# Minibinder variants against a bacterial DUF6922 domain-containing protein

Target sequence: MKTRTKNLNLPLFFKPLFWSHDFSSLDPQRHKKTIIVNSINYGEWKHWIWIVKFYGGKEVKKMIEEIPKTEFRAPALKLISLLLGIEKLKYASRSDYLKSQTNI

Starting binder sequence: LKGRKFKSAAELVEASPGVDDLSPPDAAMFVDQMFKEADRLGAEGSPQARAELKELLAAEIRTLRKIKRQFDRYKELLNQ

Predicted structure:
């Protein structure tokens, strides 16, 4: 059994995302909501992947469901929700939509 | 591709392979445009709209699968 020690500081690559904050004071545990919201709305792929790895996919999904949708940019929220909740069956549901339109 | 507004299904289909070069917000905006255009074509219902919709939905599915695959691959690597 080997657990990695969690880094209590955000990786430096987050600094541009929080340019208006005191970056050294940002704590991933205390500022979880702010970090998730800003990462989803404005982050690069490394930010999206980092929050999923650090907090866990289940916790990010829970936060997305609990935080008011108005705090997110709708397209970004939709995409990460699809990435976190999309299983092959959800793509089959899109295929069912396509089949309903294929009489052309 | 980055930040562009596309006006037709054909433009979206043609541009969709380039989604790999986009940041998540830009990829999300592109995919949102694909969704919105698909809704518009579905509501229009003309023979031309149905043909365009078929191509657009195929591109949409390929695009989402590619994004999902890349995302899952990176996530798996970071879990090492």
């Amino acid at each position: 059994m080997k657990t990695r020690t969690k880094n209590l500081n955000l990786p430096l690559f987050f600094k541009p995302l929080f340019w208006s904050h005191d970056f050294s004071s940002l704590d991933p545990q205390r500022h979880k909501k702010t970090i998730i919201v800003n990462s989803i709305n404005y982050g690069e792929w490394k930010h999206w992947i980092w929050i999923v790895k650090f907090y866990g996919g289940k916790e990010v999904k829970k936060m997305i469901e609990e935080i008011p949708k108005t705090e997110f940019r709708a397209p970004a929220l939709k995409l990460i929700s699809l990435l976190l909740g999309i299983e092959k069956l959800k793509y089959a549901s899109r295929s069912d939509y396509l089949k309903s339109q294929t009489n052309i | 591709l980055k930040g562009r507004k596309f006006k037709s299904a054909a433009e979206l289909v043609e541009a969709s392979p380039g989604v790999d070069d986009l940041s998540p917000p830009d990829a999300a905006m592109f995919v949102d445009q694909m969704f919105k255009e698909a809704d518009r074509l579905g509501a229009e219902g003309s023979p031309q709209a149905r043909a365009e919709l078929k191509e657009l939905l195929a591109a949409e599915i390929r695009t989402l699968r590619k994004i999902k695959r890349q995302f899952d691959r990176y996530k798996e690597l970071l879990n090492q």

Nothing was measured experimentally: all structures and effects on binding are computed predictions.

## Variant 1

Binder Glu60 was changed to His, Ile61 to Met, Ile67 to Val and Phe71 to Asn. In helix 3, Glu60 had paired with target Arg94 and Ile61 had grazed Leu98, while Ile67 and Phe71 covered the hydrophobic patch around Trp45 and Leu83. The variant was predicted to bind more weakly, so the starting design remained the reference. No reliable pose emerged, but polar Asn probably suited that patch poorly.

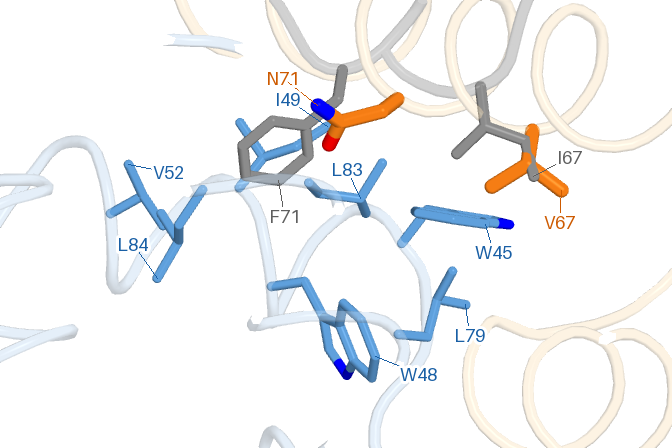
Phe71 to Asn and Ile67 to Val (old side chains gray, new orange), with target Trp45, Trp48 and Leu83 (blue). The close-ups each come from a single predicted structure, whose polar contacts are dashed; some don't hold up in repeat predictions, and the text doesn't count them.

## Variant 2

Binder Leu57, in helix 3 and only brushing target Arg94, Tyr97 and Leu98, was changed to Ile. This was expected to enhance affinity greatly, and the variant became the reference. Ile57 packed against target Tyr91 and Tyr97, and a shift in pose brought binder Phe35 and Leu64 onto target Leu89. Branching nearer the backbone may have fitted the aromatic surface better.

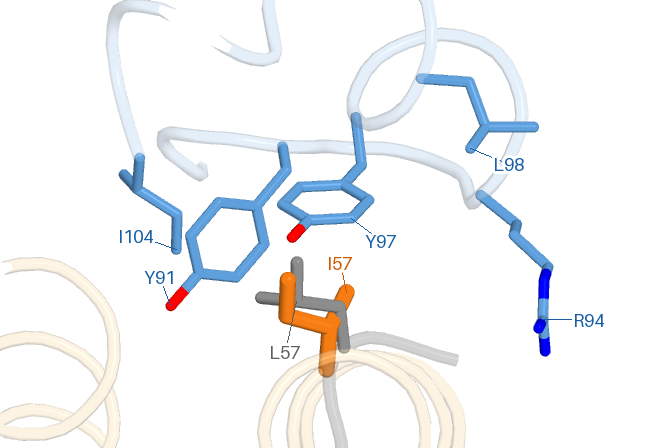
Leu57 to Ile, with target Tyr91, Arg94 and Tyr97.

## Variant 3

In binder helix 2, Met29 was changed to Asp and Gly42 to Glu. Met29 had rested on target Pro75, whereas Gly42 had no stable partner. Predicted binding was tighter, and both changes were carried forward. Asp29 formed a salt bridge with target Arg73 while Glu42 stayed free, suggesting a benefit from charge pairing, although neither change was tested alone.

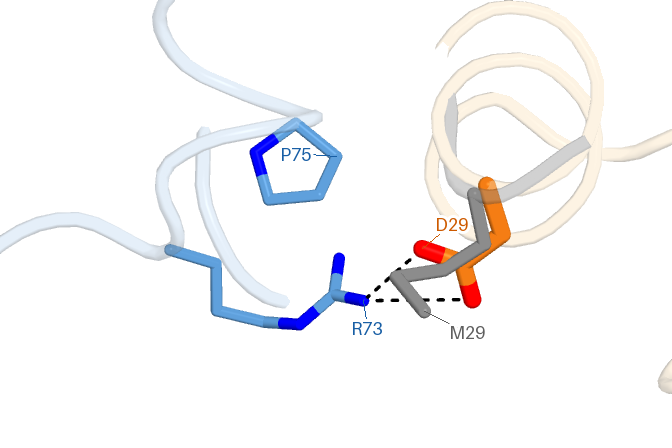
Met29 to Asp, with target Arg73 and Pro75.

## Variant 4

Binder Ile61, now lying against target Tyr91, was changed to Trp. Expected affinity was about the same, and the reference stood. Trp61 packed against target Ala92 and hydrogen-bonded to its backbone, apparently trading one interaction for another of similar worth.

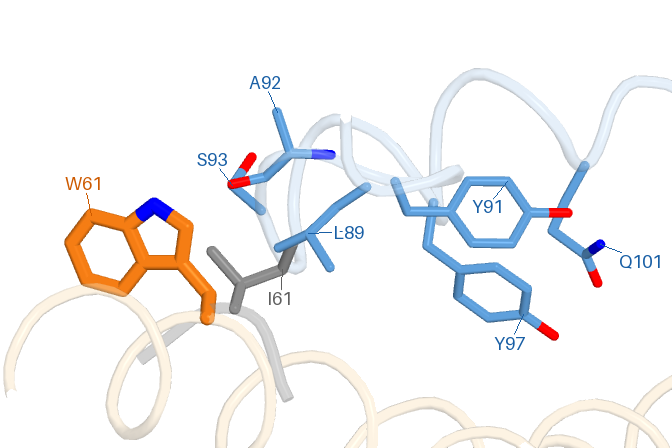
Ile61 to Trp, with target Tyr91 and Ala92.

## Variant 5

Binder Leu22 was changed to Glu and Leu64 to Ser. The loop residue Leu22 had made a backbone hydrogen bond to target Trp45, and Leu64 had touched target Leu82 and Leu89. The variant was predicted to bind far more weakly and could not be placed with confidence. Small, polar Ser may have left those leucines uncovered, though the new loop charge could also have mattered.

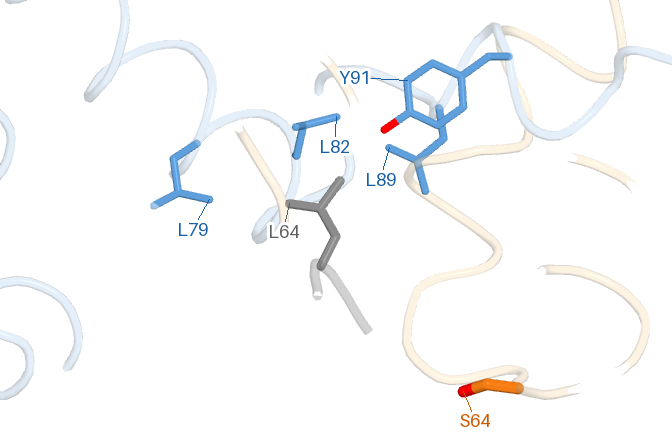
Leu64 to Ser, overlaid on the reference pose, with target Leu82 and Leu89.

## Variant 6

Binder Tyr74, which lay against target Trp45 and Ile49, was changed to Ile. Predicted binding was essentially unchanged, and the change was not kept. Ile74 retained the Ile49 contact, so an aromatic ring seemed dispensable here.

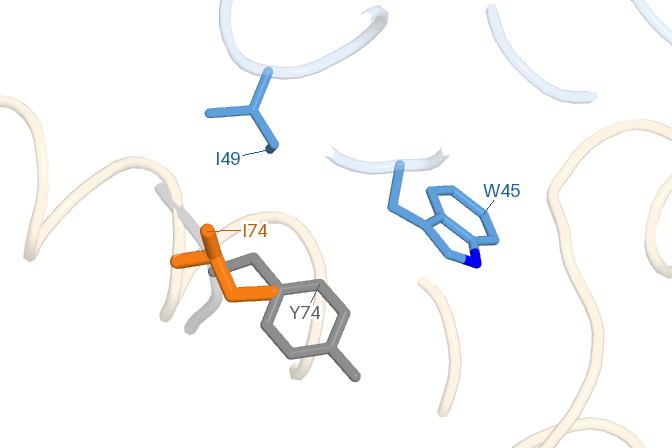
Tyr74 to Ile, with target Trp45 and Ile49.

## Variant 7

The binder changes were Pro24 to Val, Pro25 to Ala, Ala27 to Pro and Lys75 to Phe. Pro24 had nestled against target Gly43, Glu44, Trp45 and Trp48; Pro25 had touched target Tyr42, Ala27 had skimmed Trp45 and Leu79, and Lys75 had met Ile49. The combination was expected to reduce affinity sharply. The pose shifted and positions 24 and 25 lost their hold, although Phe75 reached target Val52 and Lys53. Moving the prolines may have distorted the start of helix 2.

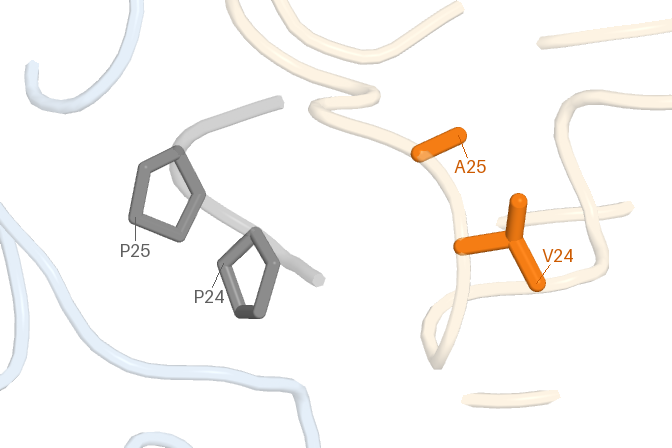
Pro24 to Val and Pro25 to Ala, with the old binder overlaid on the new pose.

## Variant 8

Binder Lys54 was changed to Arg, Arg62 to Lys, Phe71 to Gly and Lys75 to Phe. Lys54 had touched target Asp96 near Lys99, Arg62 had no steady partner, and Lys75 had met target Ile49. Phe71 had spanned target Trp45, Trp48, Ile49 and Leu83. Weaker binding was predicted. Arg54 moved to target Tyr97 and Phe75 stayed on Ile49, but Gly71 scarcely reached Trp45, making the missing ring the likeliest cause.

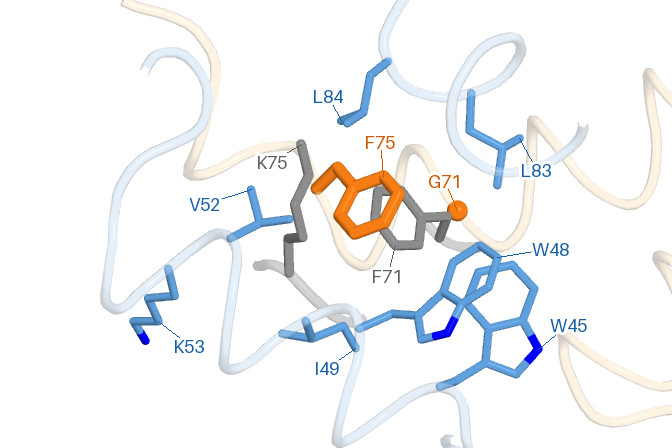
Phe71 to Gly and Lys75 to Phe, with target Trp45, Trp48 and Ile49.

## Variant 9

Binder Phe35, in helix 2 against target Lys78 and Leu82, was changed to Leu. Predicted affinity held about level, and the reference was retained. Leu35 kept only the Lys78 contact, suggesting that a smaller hydrophobic group sufficed.

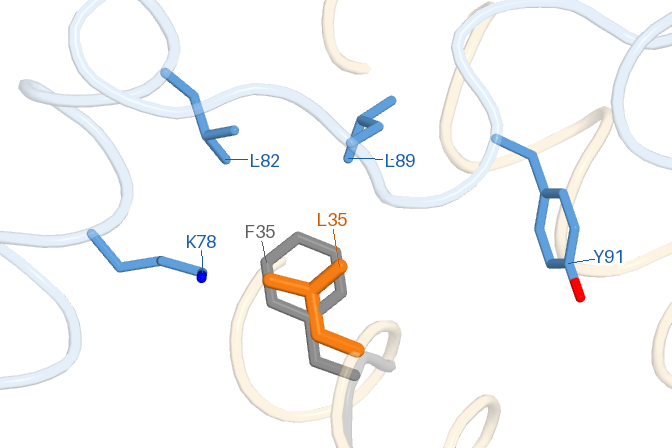
Phe35 to Leu, with target Lys78 and Leu82.

## Variant 10

Binder Ser23, a loop residue at the edge of target Glu44 and Trp45, was changed to Met, as was Phe35 beside target Lys78 and Leu82. The variant was predicted to bind much more weakly, with no dependable pose. Since position 35 had tolerated Leu, added bulk at 23 was a plausible but unproven cause.

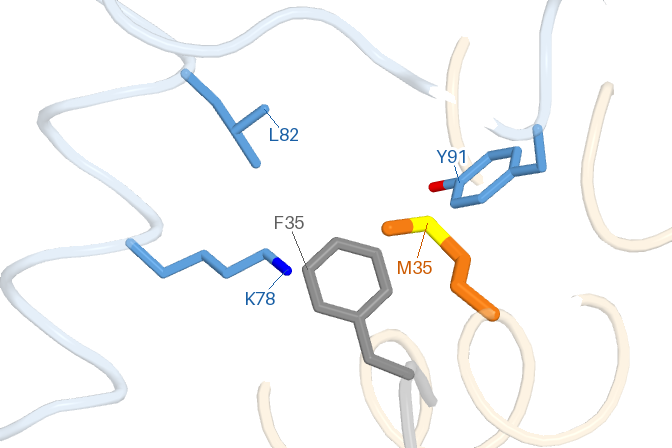
Phe35 to Met, overlaid on the reference pose, with target Lys78 and Leu82.

## Variant 11

The binder changes were Pro24 to Phe, Ile57 to Glu, Tyr74 to Phe and Asn79 to Asp. Pro24 and Tyr74 had both touched target Trp45, Ile57 had contacted target Tyr91 and Tyr97, and Asn79 had hydrogen-bonded to target Lys53. Expected affinity fell steeply. In a shifted pose, Phe24 reached target Leu79 and Ile80, Glu57 left the tyrosines for Arg94, and Asp79 lost contact. The new salt bridge to Arg94 seemingly could not offset the disturbed packing.

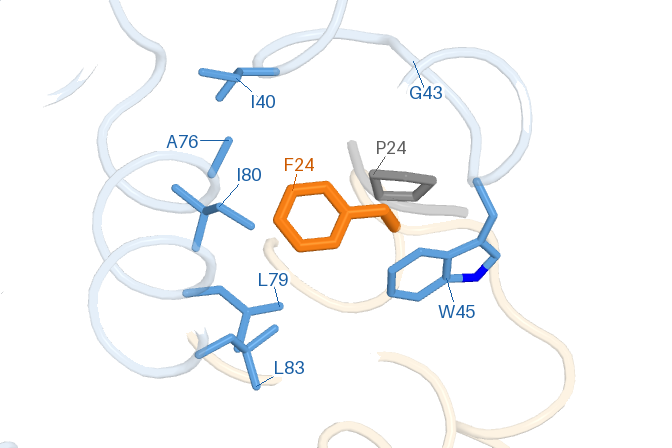
Pro24 to Phe, with target Trp45, Ala76, Leu79 and Ile80.

## Variant 12

Binder Pro24, seated against target Gly43, Glu44, Trp45 and Trp48, was changed to Phe alone. This was expected to reduce affinity. The ring reached target Ala76 and Leu79, but binder Pro25 lost target Tyr42 and binder Lys75 lost target Ile49. A bulky group here probably disturbed how the binder sat.

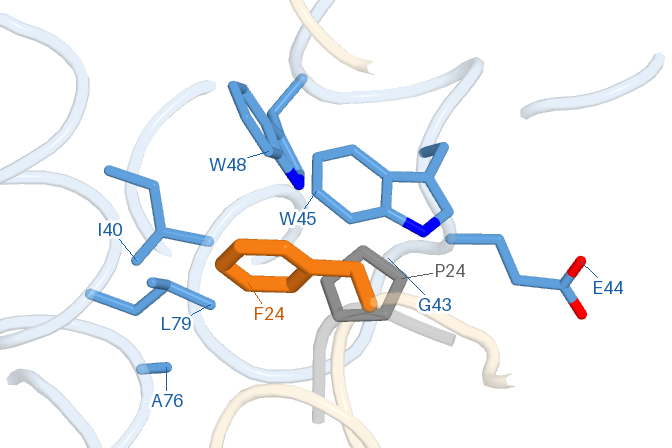
Pro24 to Phe, with target Glu44, Trp45, Trp48 and Leu79.

## Variant 13

Binder Pro24, beside the target tryptophans, was changed to Ile, and Lys68, against target Leu83, to Leu. The variant was predicted to bind more weakly. Both positions largely kept their partners, but binder Leu22 lost its hydrogen bond to target Trp45, and Phe71 slipped off target Trp48. Ile24 may have crowded the loop, though Leu68 could have contributed.

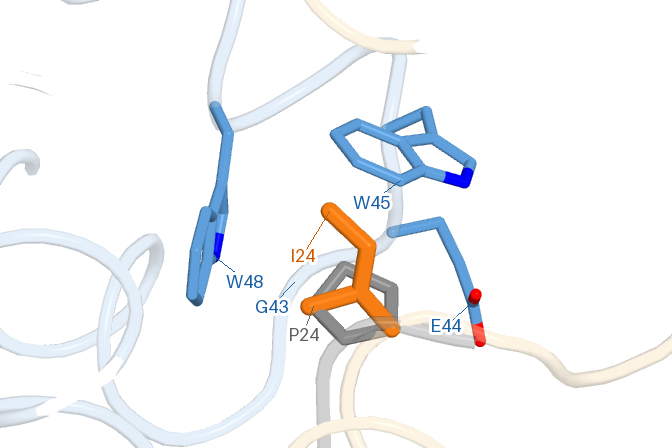
Pro24 to Ile, with target Glu44, Trp45 and Trp48.

## Variant 14

Binder Ser23, lightly touching target Glu44 and Trp45, was changed to Tyr, and Lys54, beside target Asp96 and Lys99, to Arg. Much weaker binding was predicted, and the pose was uncertain. Because Arg preserved the charge at 54, suspicion again fell on a large side chain at 23.

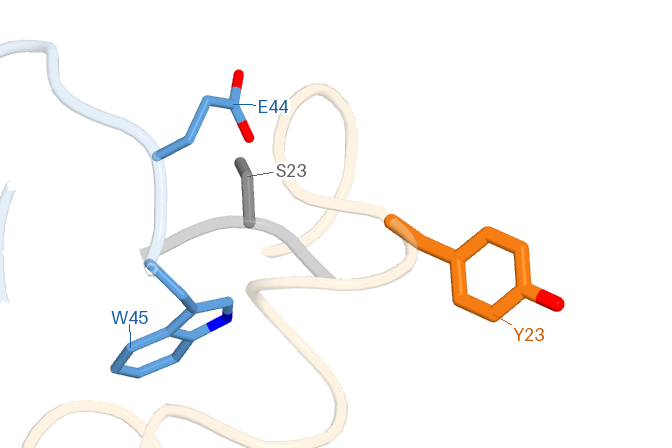
Ser23 to Tyr, overlaid on the reference pose, with target Glu44 and Trp45.

## Variant 15

Binder Glu42, which lacked a steady partner, was changed to Asp, and Lys68, against target Leu83, to Leu. The pair was expected to reduce affinity. Asp42 stayed free, and Leu68 touched target Ile104 as well as Leu83, so the contacts did not explain the loss.

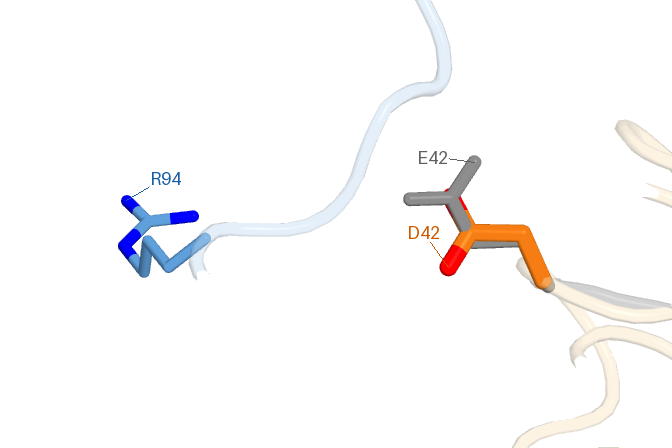
Glu42 to Asp, with target Arg94.

## Variant 16

Binder Ala27, just reaching target Trp45 and Leu79, was changed to Gln, and Phe71, on the target's tryptophan patch, to Leu. Predicted binding weakened. Gln27 packed against Trp45, but Leu71 fell short of target Trp48 and binder Leu22 lost its hydrogen bond. Either crowding at 27 or reduced coverage at 71 could have been responsible.

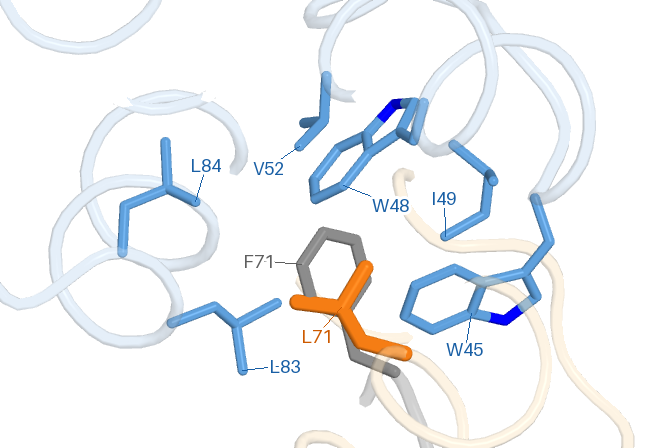
Phe71 to Leu, with target Trp45, Trp48, Ile49 and Leu83.

## Variant 17

The binder changes were Leu22 to Val, Asp29 to Thr, Lys54 to Leu and Leu78 to Val. These residues had contacted target Trp45, Arg73, Asp96 and Ile49, respectively. The variant was predicted to bind far more weakly. No trustworthy pose was available, but removing charges that complemented Arg73 and Asp96 may have contributed.

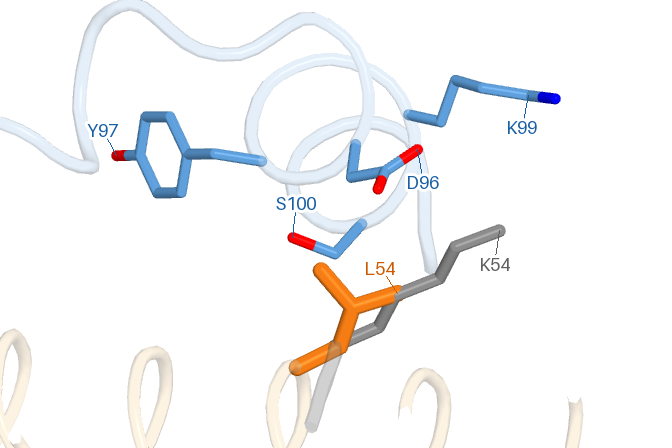
Lys54 to Leu, overlaid on the reference pose, with target Asp96, Tyr97 and Lys99.

## Variant 18

Binder Pro24 was changed to Ala, Pro25 to Lys, Tyr74 to Val and Lys75 to Phe. The prolines had lain along target Tyr42 through Trp45 and against Trp48, while Tyr74 and Lys75 shared target Ile49. The variant was predicted to bind more tightly and became the reference.

Ala24 kept contact with target Glu44, Trp45 and Trp48, Val74 retained Ile49, and Phe75 spread over Ile49, Val52 and Lys53. Binder Lys68 also gained a hydrogen bond to the backbone of target Leu83. A compact residue at 24 and broader packing at 75 may have outweighed placing Lys25 near the positive target Arg73. No change was isolated, however, and Phe75 had also appeared in variants with weaker predicted binding.

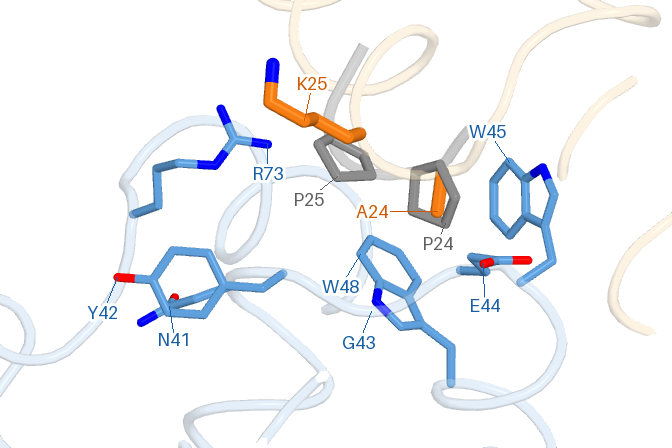
Pro24 to Ala and Pro25 to Lys, with target Tyr42, Trp45, Trp48 and Arg73.

## Variant 19

Binder Ala24 was changed to Asp, Lys25 to Arg, Glu60 to Pro and Leu64 to Asp. Ala24 had touched target Glu44 and the tryptophans, Lys25 had been near target Arg73, Glu60 had grazed Tyr91, and Leu64 had covered Leu82 and Leu89. The changes were expected to reduce affinity greatly and were not kept. No convincing pose emerged; carboxylates against hydrophobic surfaces and a proline within helix 3 were all plausible causes.

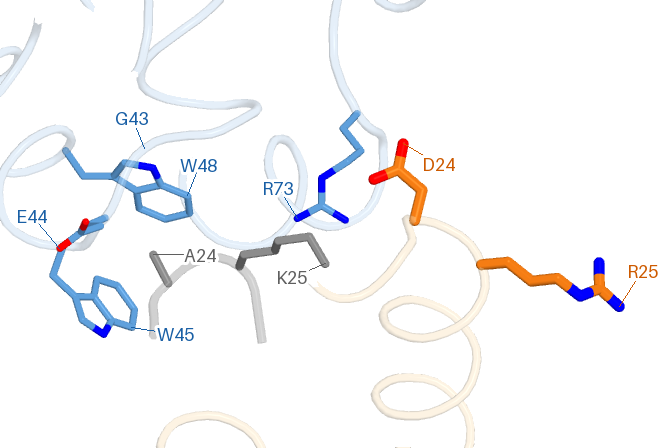
Ala24 to Asp and Lys25 to Arg, overlaid on the reference pose, with target Glu44, Trp45 and Arg73.

## What the predictions favored

Variant 18 was the best design, with a confidently modelled interface and far tighter predicted binding than the start. It carried Pro24 to Ala, Pro25 to Lys, Met29 to Asp, Gly42 to Glu, Leu57 to Ile, Tyr74 to Val and Lys75 to Phe.

Final binder sequence: LKGRKFKSAAELVEASPGVDDLSAKDAADFVDQMFKEADRLEAEGSPQARAELKELIAAEIRTLRKIKRQFDRVFELLNQ

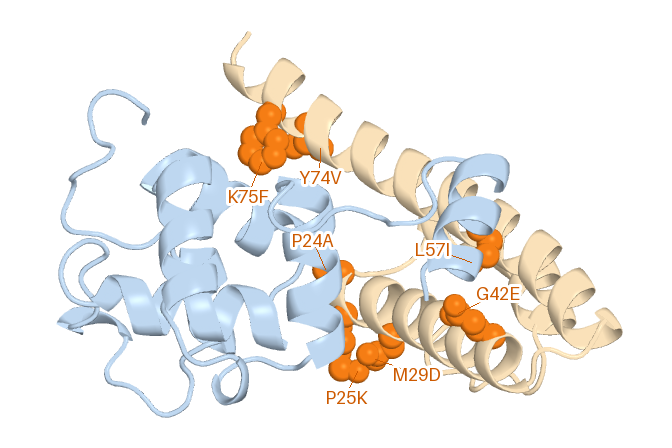
The final complex, with the target pale blue, the binder pale orange and side chains differing from the start as orange spheres.

The predictions favored a hydrophobic face on binder helix 3: Ile57 near target Tyr91, Leu64 on target Leu82 and Leu89, and Ile67 and an aromatic Phe71 on target Trp45 and Leu83. Ile57 gave the only gain traced to a single change. Binder Phe75 over target Ile49 and Val52, and acidic Asp29 opposite target Arg73, belonged to favorable combinations. Near target Trp45, the preferred designs kept small residues at binder positions 23, 24 and 27, along with the backbone hydrogen bond from Leu22.

Binder positions 35, 61 and 74 each tolerated another hydrophobic residue. The predictions argued against bulk at 24 and, less certainly because changes came together, against enlarging 23, shrinking Phe71, replacing Lys68 with Leu, or putting polar residues at 57, 64 or 71.